Engineer: Which surface does the binder cover on this target, a 4Fe-4S dicluster domain protein from Moorellaceae?

Target sequence: MKQRAFVLRLERCVGCRNCQLACKNEHQTAGPINWRQVREGEEDGRRYYVSLACNHCRNPECLRVCPEKAYWKRRDGLVLHLPRRCQGCQACVQACPYQAPRYNPETRKAEKCNFCLARLDQGLLPACVAACPTGALNMITWEGDPGAAPYSQWLAFLPDPALTLPSLQINRSGEGRHFWQQVQR

Starting 70-residue minibinder: MEILKRIILTIEKNKKQINIAIYEGILDGKYFIMLNIFSGEIKIYLFLPENEKEKKKAKKKIKKIIKKYQ

Structure prediction before any mutation:
């Protein structure tokens, strides 16, 4: 059993929001719509920037609630949306604890992060990962069921990970702090 | 990090759009310029000029890099 996932090393994040811009540019989302957003929160006297999009959950609420069965889960764990089946009811927007599906009023359909599958097919990293200057946001593949291990450093201001088992690992130990990993020249 | 200025450029080449973001800002009390090229292979360049002469030199280098995508 395979599951693609994102990894957030929060100690490396500087809040630049390149991941938001790169995602928006890659998918040409309408003005106010962002599939990836950087949230700010505070926990234990420390401020965190958390880059979030669809978490391609192991137990996805969007798939469970869609009356048109517009969502499906691939063998690599990606949860994909099929716009042709979508009738725009927005049940997925309301059911997702992360509100990752967004309603597009111009298409009258839901849309969300697709893990940049088109980029992966070309041997490229997801746009958000490639745009991260510090390596705070990365991707991995889980082989087998990781259980609750990815959530050992979870932030309390985020939704309870038991709700959907998000394919997101959070590290916040402060280890390996760096300036900029992709500085050219 | 504090962003002071953001410039977004779109370059169209062979029916493909190449978007470029240039940030000027302050990181740990130091002025920076960051060049982000959102082509198929995303590239990030960081410049840390310490005076106006170095700032002009960095901006000239940025223009040269952008020409590679035109």
């Amino acid at each position: 059993m395979k599951q693609r996932a994102f990894v957030l090393r929060l100690e490396r994040c500087v809040g630049c929001r390149n991941c938001q811009l790169a995602c928006k540019n890659e998918h040409q989302t309408a003005g106010p719509i962002n599939w990836r957003q950087v949230r700010e929160g505070e926990e234990d006297g420390r401020r965190y920037y958390v880059s979030l999009a669809c978490n391609h959950c192991r137990n996805p609420e969007c798939l469970r609630v869609c009356p048109e069965k517009a969502y499906w889960k691939r063998r690599d764990g990606l949860v994909l949306h099929l716009p042709r089946r979508c009738q725009g009811c927005q049940a997925c927007v309301q059911a997702c604890p992360y509100q990752a599906p967004r309603y597009n009023p111009e298409t009258r359909k839901a849309e969300k992060c697709n893990f940049c599958l088109a980029r992966l097919d070309q041997g490229l990293l997801p746009a958000c990962v490639a745009a991260c200057p510090t390596g705070a946001l990365n991707m991995i593949t889980w082989e087998g069921d990781p259980g609750a291990a990815p959530y050992s450093q979870w932030l309390a201001f985020l939704p309870d990970p038991a709700l959907t088992l998000p394919s997101l690992q959070i590290n916040r130990s402060g280890e390996g702090r760096h300036f900029w990993q992709q500085v050219q020249r | 990090m504090e962003i002071l200025k953001r410039i977004i450029l779109t370059i169209e080449k062979n029916k493909k759009q190449i978007n470029i973001a240039i940030y000027e800002g302050i990181l740990d009390g130091k002025y920076f310029i960051m060049l982000n090229i959102f082509s198929g292979e995303i590239k990030i360049y960081l410049f840390l000029p310490e005076n106006e002469k170095e700032k002009k030199k960095a901006k000239k280098k940025i223009k040269k890099i952008i020409k590679k995508y035109q």

Analyst: Its strands and loops cover the target's V14 to N25 stretch, a helix and loop from A127 to P133, and the tail around W180. All structures and binding effects here are computed, not measured.

Engineer: Does the binder's I3L/I44N variant retain less affinity than the starting design, our first reference?

Analyst: Yes, far less is predicted, and its placement is unreliable. I3 has no steady contact, while I44 rests against the target's A131 and P133. Losing that nonpolar contact may matter, but the substitutions aren't separated.

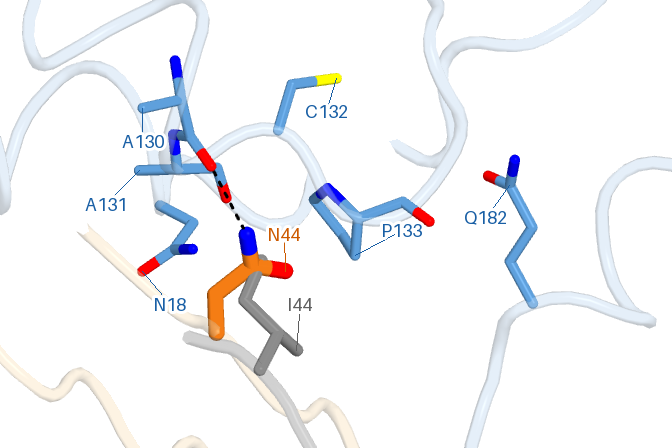
I44N near the target's A130, A131 and P133, with the old side chain gray, the new one orange and target residues blue. Dashes in these pictures mark polar contacts in a single prediction; some don't hold up in repeat predictions, and the text doesn't count them.

Engineer: With I42T/K61A/K68R, would the complex be more or less stable?

Analyst: Much less stable, by prediction, with no dependable binding arrangement. I42 covers the target's A127, A130 and A131, which smaller, polar threonine may suit poorly. The helix lysines contribute little contact, though neither is ruled out.

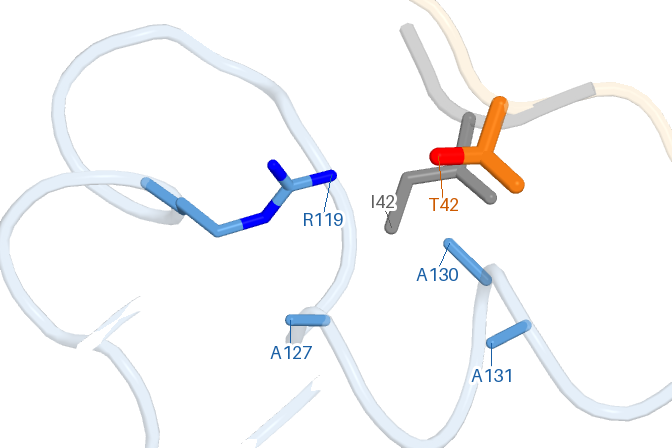
I42T beside the target's A127, A130 and A131.

Engineer: If we swap in L9V/E41K/K57E, does the binder hold on any differently?

Analyst: Not really; the predicted hold is about the same. None of these positions steadily touches the target before or after, which may be why even charge reversals are tolerated. The reference stays.

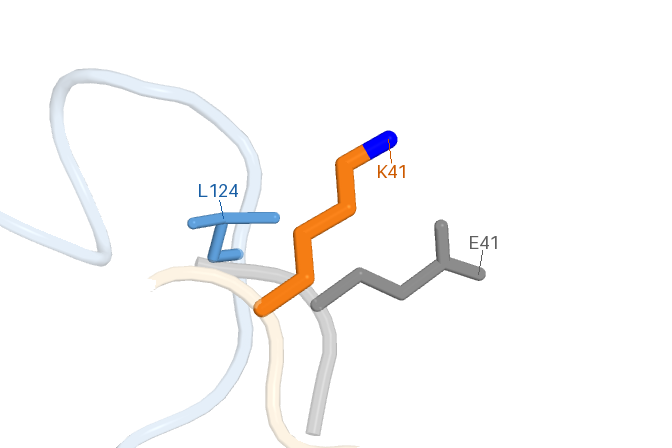
E41K near the target's L124.

Engineer: Does Y23I/N36T sacrifice binding strength?

Analyst: No, predicted strength improves, and this becomes the reference. On strand 2, Y23 hydrogen-bonds to the target's N18, whereas I23 only grazes it and C16. On strand 3, T36 keeps N36's hydrogen bond to that asparagine and also nestles against it. Both new residues are beta-branched, which generally suits strands, but neither earns the credit alone.

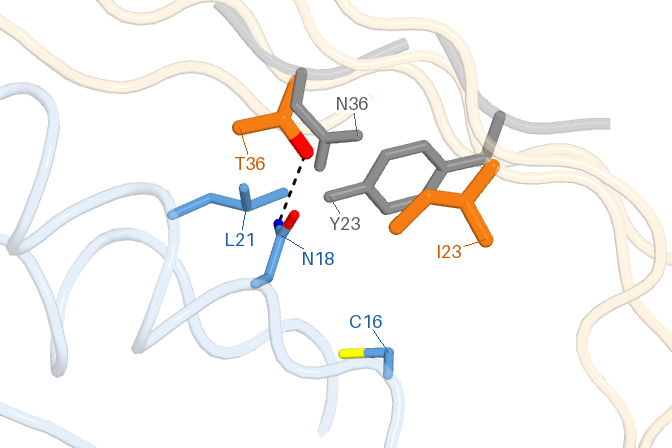
Y23I/N36T around the target's C16, N18 and L21.

Engineer: Does I3L alone bind less or more avidly?

Analyst: Less avidly, in the prediction. Neither side chain on strand 1 makes steady contact. Elsewhere, I23 and F38 gain contact with the target's C16 and N18, while M1 and N19 lose its C16 and N25. These shifts don't clearly explain the decline.

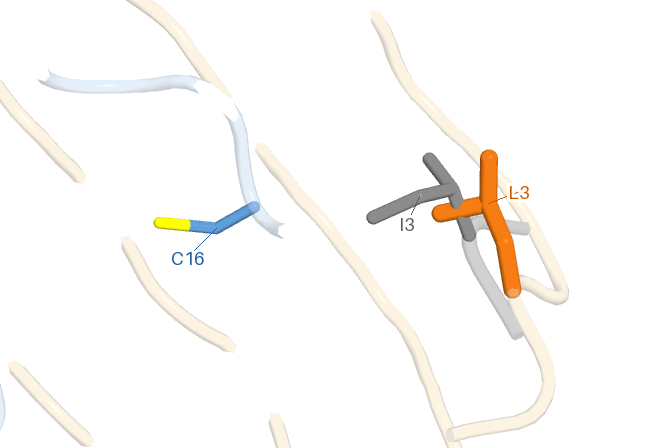
I3L near the target's C16.

Engineer: Is L27E/F32Y a tighter or a looser binder?

Analyst: Looser, as modelled. On strand 2, E27 keeps leucine's contacts with the target's V14 and W180, loses H178 and forms a salt bridge with R177. Y32 newly reaches the same tryptophan. Putting a charge against nonpolar groups may cost more than the bridge returns, though the tyrosine could also be responsible.

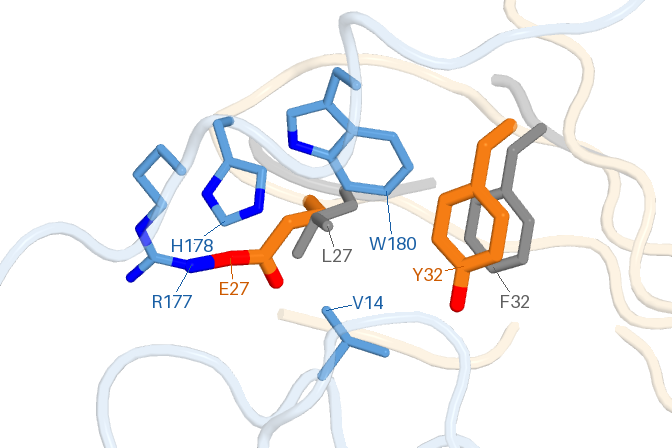
L27E/F32Y among the target's V14, R177, H178 and W180.

Engineer: Does M1Q/T36Q/K61Y retain less affinity?

Analyst: Yes, far less is expected, and where it sits is uncertain. The reference's M1 touches the target's V14 and C16, T36 bonds to its N18, and K61 has no steady partner. Glutamine may be too long at 36, but that is only a guess.

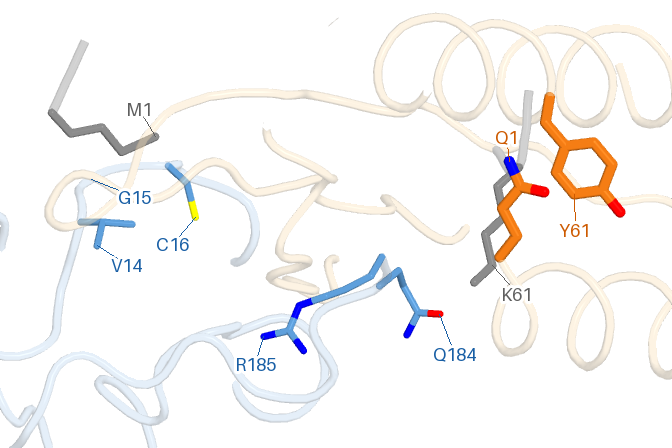
M1Q/K61Y near the target's V14, C16 and R185, with the variant laid onto the earlier design's pose.

Engineer: Would M1Q/I3L/I44N make the complex more or less stable?

Analyst: More stable, by prediction, so we carry it forward. Q1 touches the target's E11 and V14, and L3 takes up C16. On strand 4, N44 trades contact with the target's A131 and P133 for a hydrogen bond to its A130 backbone. Each substitution appeared in a losing trial, so their value seems to depend on one another or on Y23I/N36T.

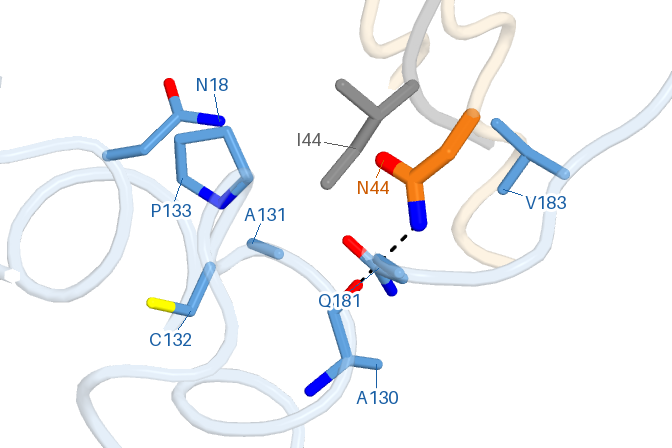
I44N beside the target's A130, A131 and P133.

Engineer: Does swapping in M34Q/N44D change the hold?

Analyst: Yes, it is predicted to lose hold. Q34 touches the target's P133 as methionine does, but D44 merely brushes A130 and loses the hydrogen bond. Aspartate cannot donate to a backbone carbonyl, a plausible cause, although glutamine's polarity may also hurt.

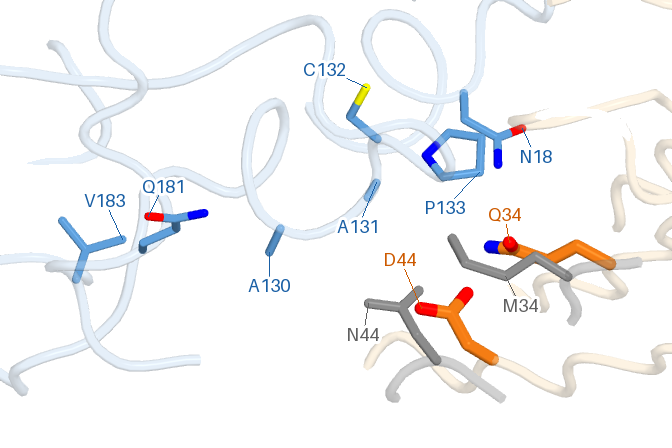
M34Q/N44D near the target's A130 and P133.

Engineer: Does T36Y sacrifice binding strength?

Analyst: Yes, computed strength falls. Threonine hydrogen-bonds to the target's N18; tyrosine instead spreads across N18, A131 and P133 and bonds to the A131 backbone. The binder's N44 also loses its bond to the target's A130. The ring apparently disrupts its neighbor despite reaching more surface.

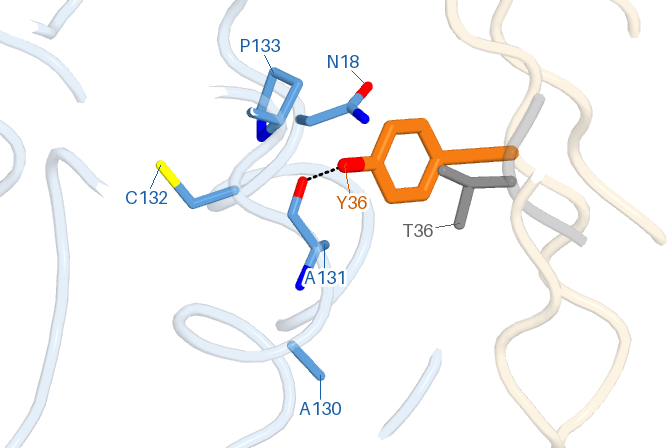
T36Y among the target's N18, A131 and P133.

Engineer: Does F32Y alone bind less or more avidly?

Analyst: Far less avidly, as modelled. In this reference, F32 on strand 3 touches the target's V14, P133, T134 and W180, and tyrosine keeps only W180. The added hydroxyl probably fits badly in this largely nonpolar spot.

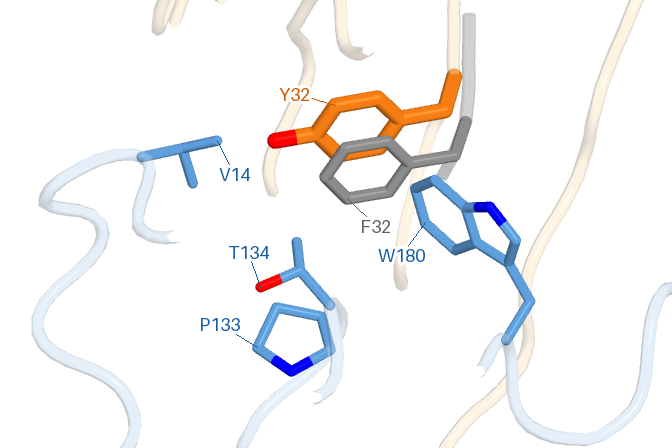
F32Y among the target's V14, P133, T134 and W180.

Engineer: Is M34A tighter or looser?

Analyst: Much tighter, by prediction, making it the reference. Alanine on strand 3 still touches the target's P133. Meanwhile T36 gains the target's A131, and the backbones of F38 and G40 hydrogen-bond to its N25 and R119. Removing bulk plausibly lets the sheet and loop settle closer.

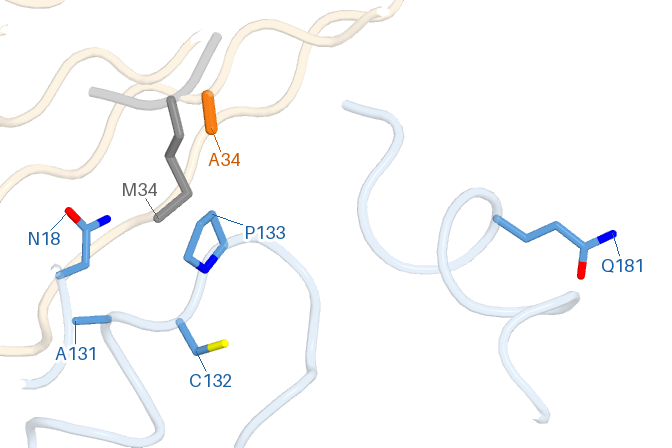
M34A beside the target's A131, C132 and P133.

Engineer: Does I8N/F38K/S39D retain less affinity?

Analyst: Yes, far less is predicted. N8 largely gives up isoleucine's contact with the target's L21. In the loop, K38 abandons phenylalanine's place on the target's N18, L21 and A22 for a hydrogen bond to N25 and a salt bridge with E26. Position 39 stays unengaged, and the loop's bonds to the target's R119 vanish. Exposed polar pairings probably cannot replace nonpolar cover.

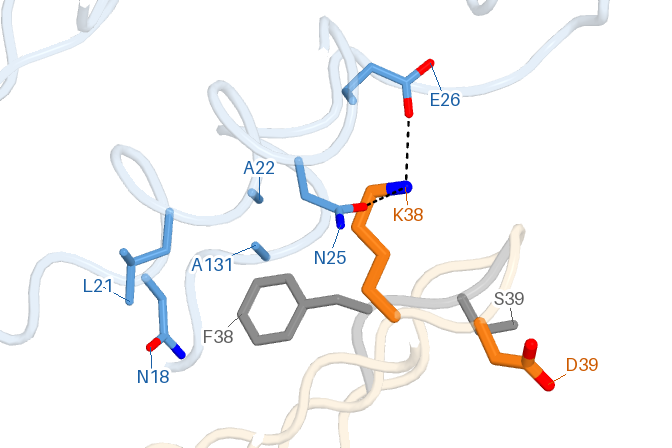
F38K/S39D near the target's L21, A22, N25 and E26.

Engineer: Would Q1W/L27M/F32M make the complex more or less stable?

Analyst: Much less stable, as computed. Q1 hydrogen-bonds to the target's L10 and C13 backbone, whereas W1 lies against its R46. M27 keeps the target's T134 but loses R12 and W180, and M32 loses V14 and only skims T134. Any of these losses could matter.

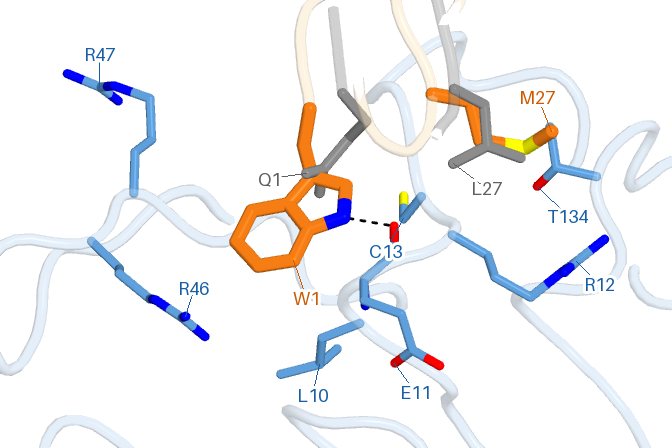
Q1W/L27M near the target's L10, C13, R46 and T134.

Engineer: If we swap in L27A/F32W, does it hold on differently?

Analyst: Yes, the predicted hold is far weaker. A27 touches the target's F179 and W180, W32 keeps V14, and neither reaches T134. Q1 also loses its bonds to the target's backbone. Shrinking one side chain while enlarging the other seems to shift the fit.

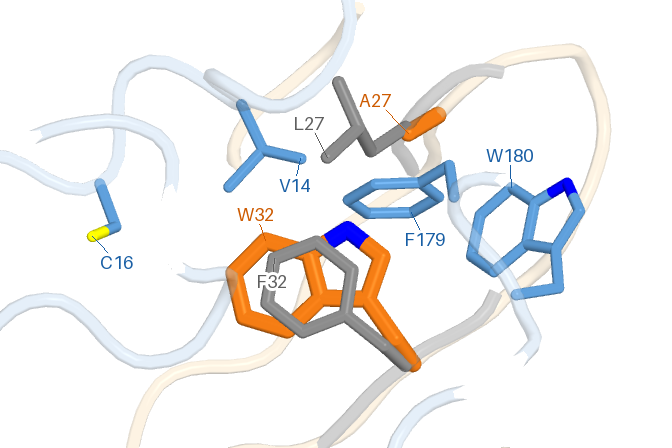
L27A/F32W near the target's V14, F179 and W180, with the old binder laid onto the new pose.

Engineer: Which design is best overall?

Analyst: The one carrying M1Q/I3L/Y23I/M34A/N36T/I44N, with a confidently modelled interface and far better predicted binding than the start.

Final sequence: QELLKRIILTIEKNKKQINIAIIEGILDGKYFIALTIFSGEIKNYLFLPENEKEKKKAKKKIKKIIKKYQ

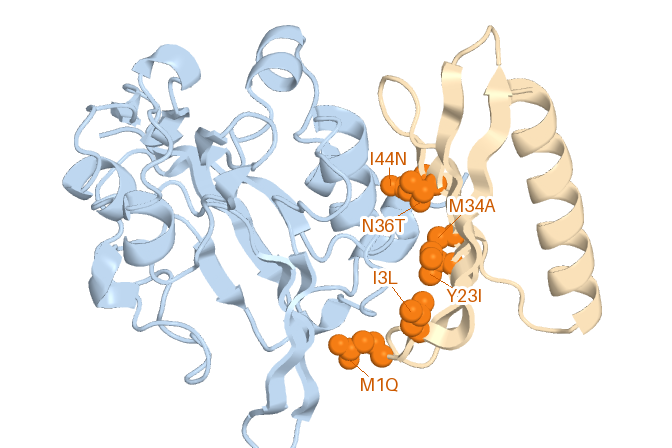
The final complex, target pale blue and binder pale orange, with side chains that differ from the start as orange spheres.

Engineer: What does this target want from a binder?

Analyst: The predictions favor nonpolar cover: the binder's L3 and I23 at the target's C16, L27 and F32 around its T134, I8 and F38 on its L21, I42 on its alanine patch, and L46 and L48 on its W180. They favor a small residue at 34, facing the target's P133. They also favor neutral hydrogen-bonding side chains, with T36 meeting the target's N18, and Q1 and N44 meeting its backbone.

They disfavor bulk at 34 or 36 and tyrosine at 32. Charges at 27, 38 or 44 also look unhelpful, though those were tried only alongside other substitutions.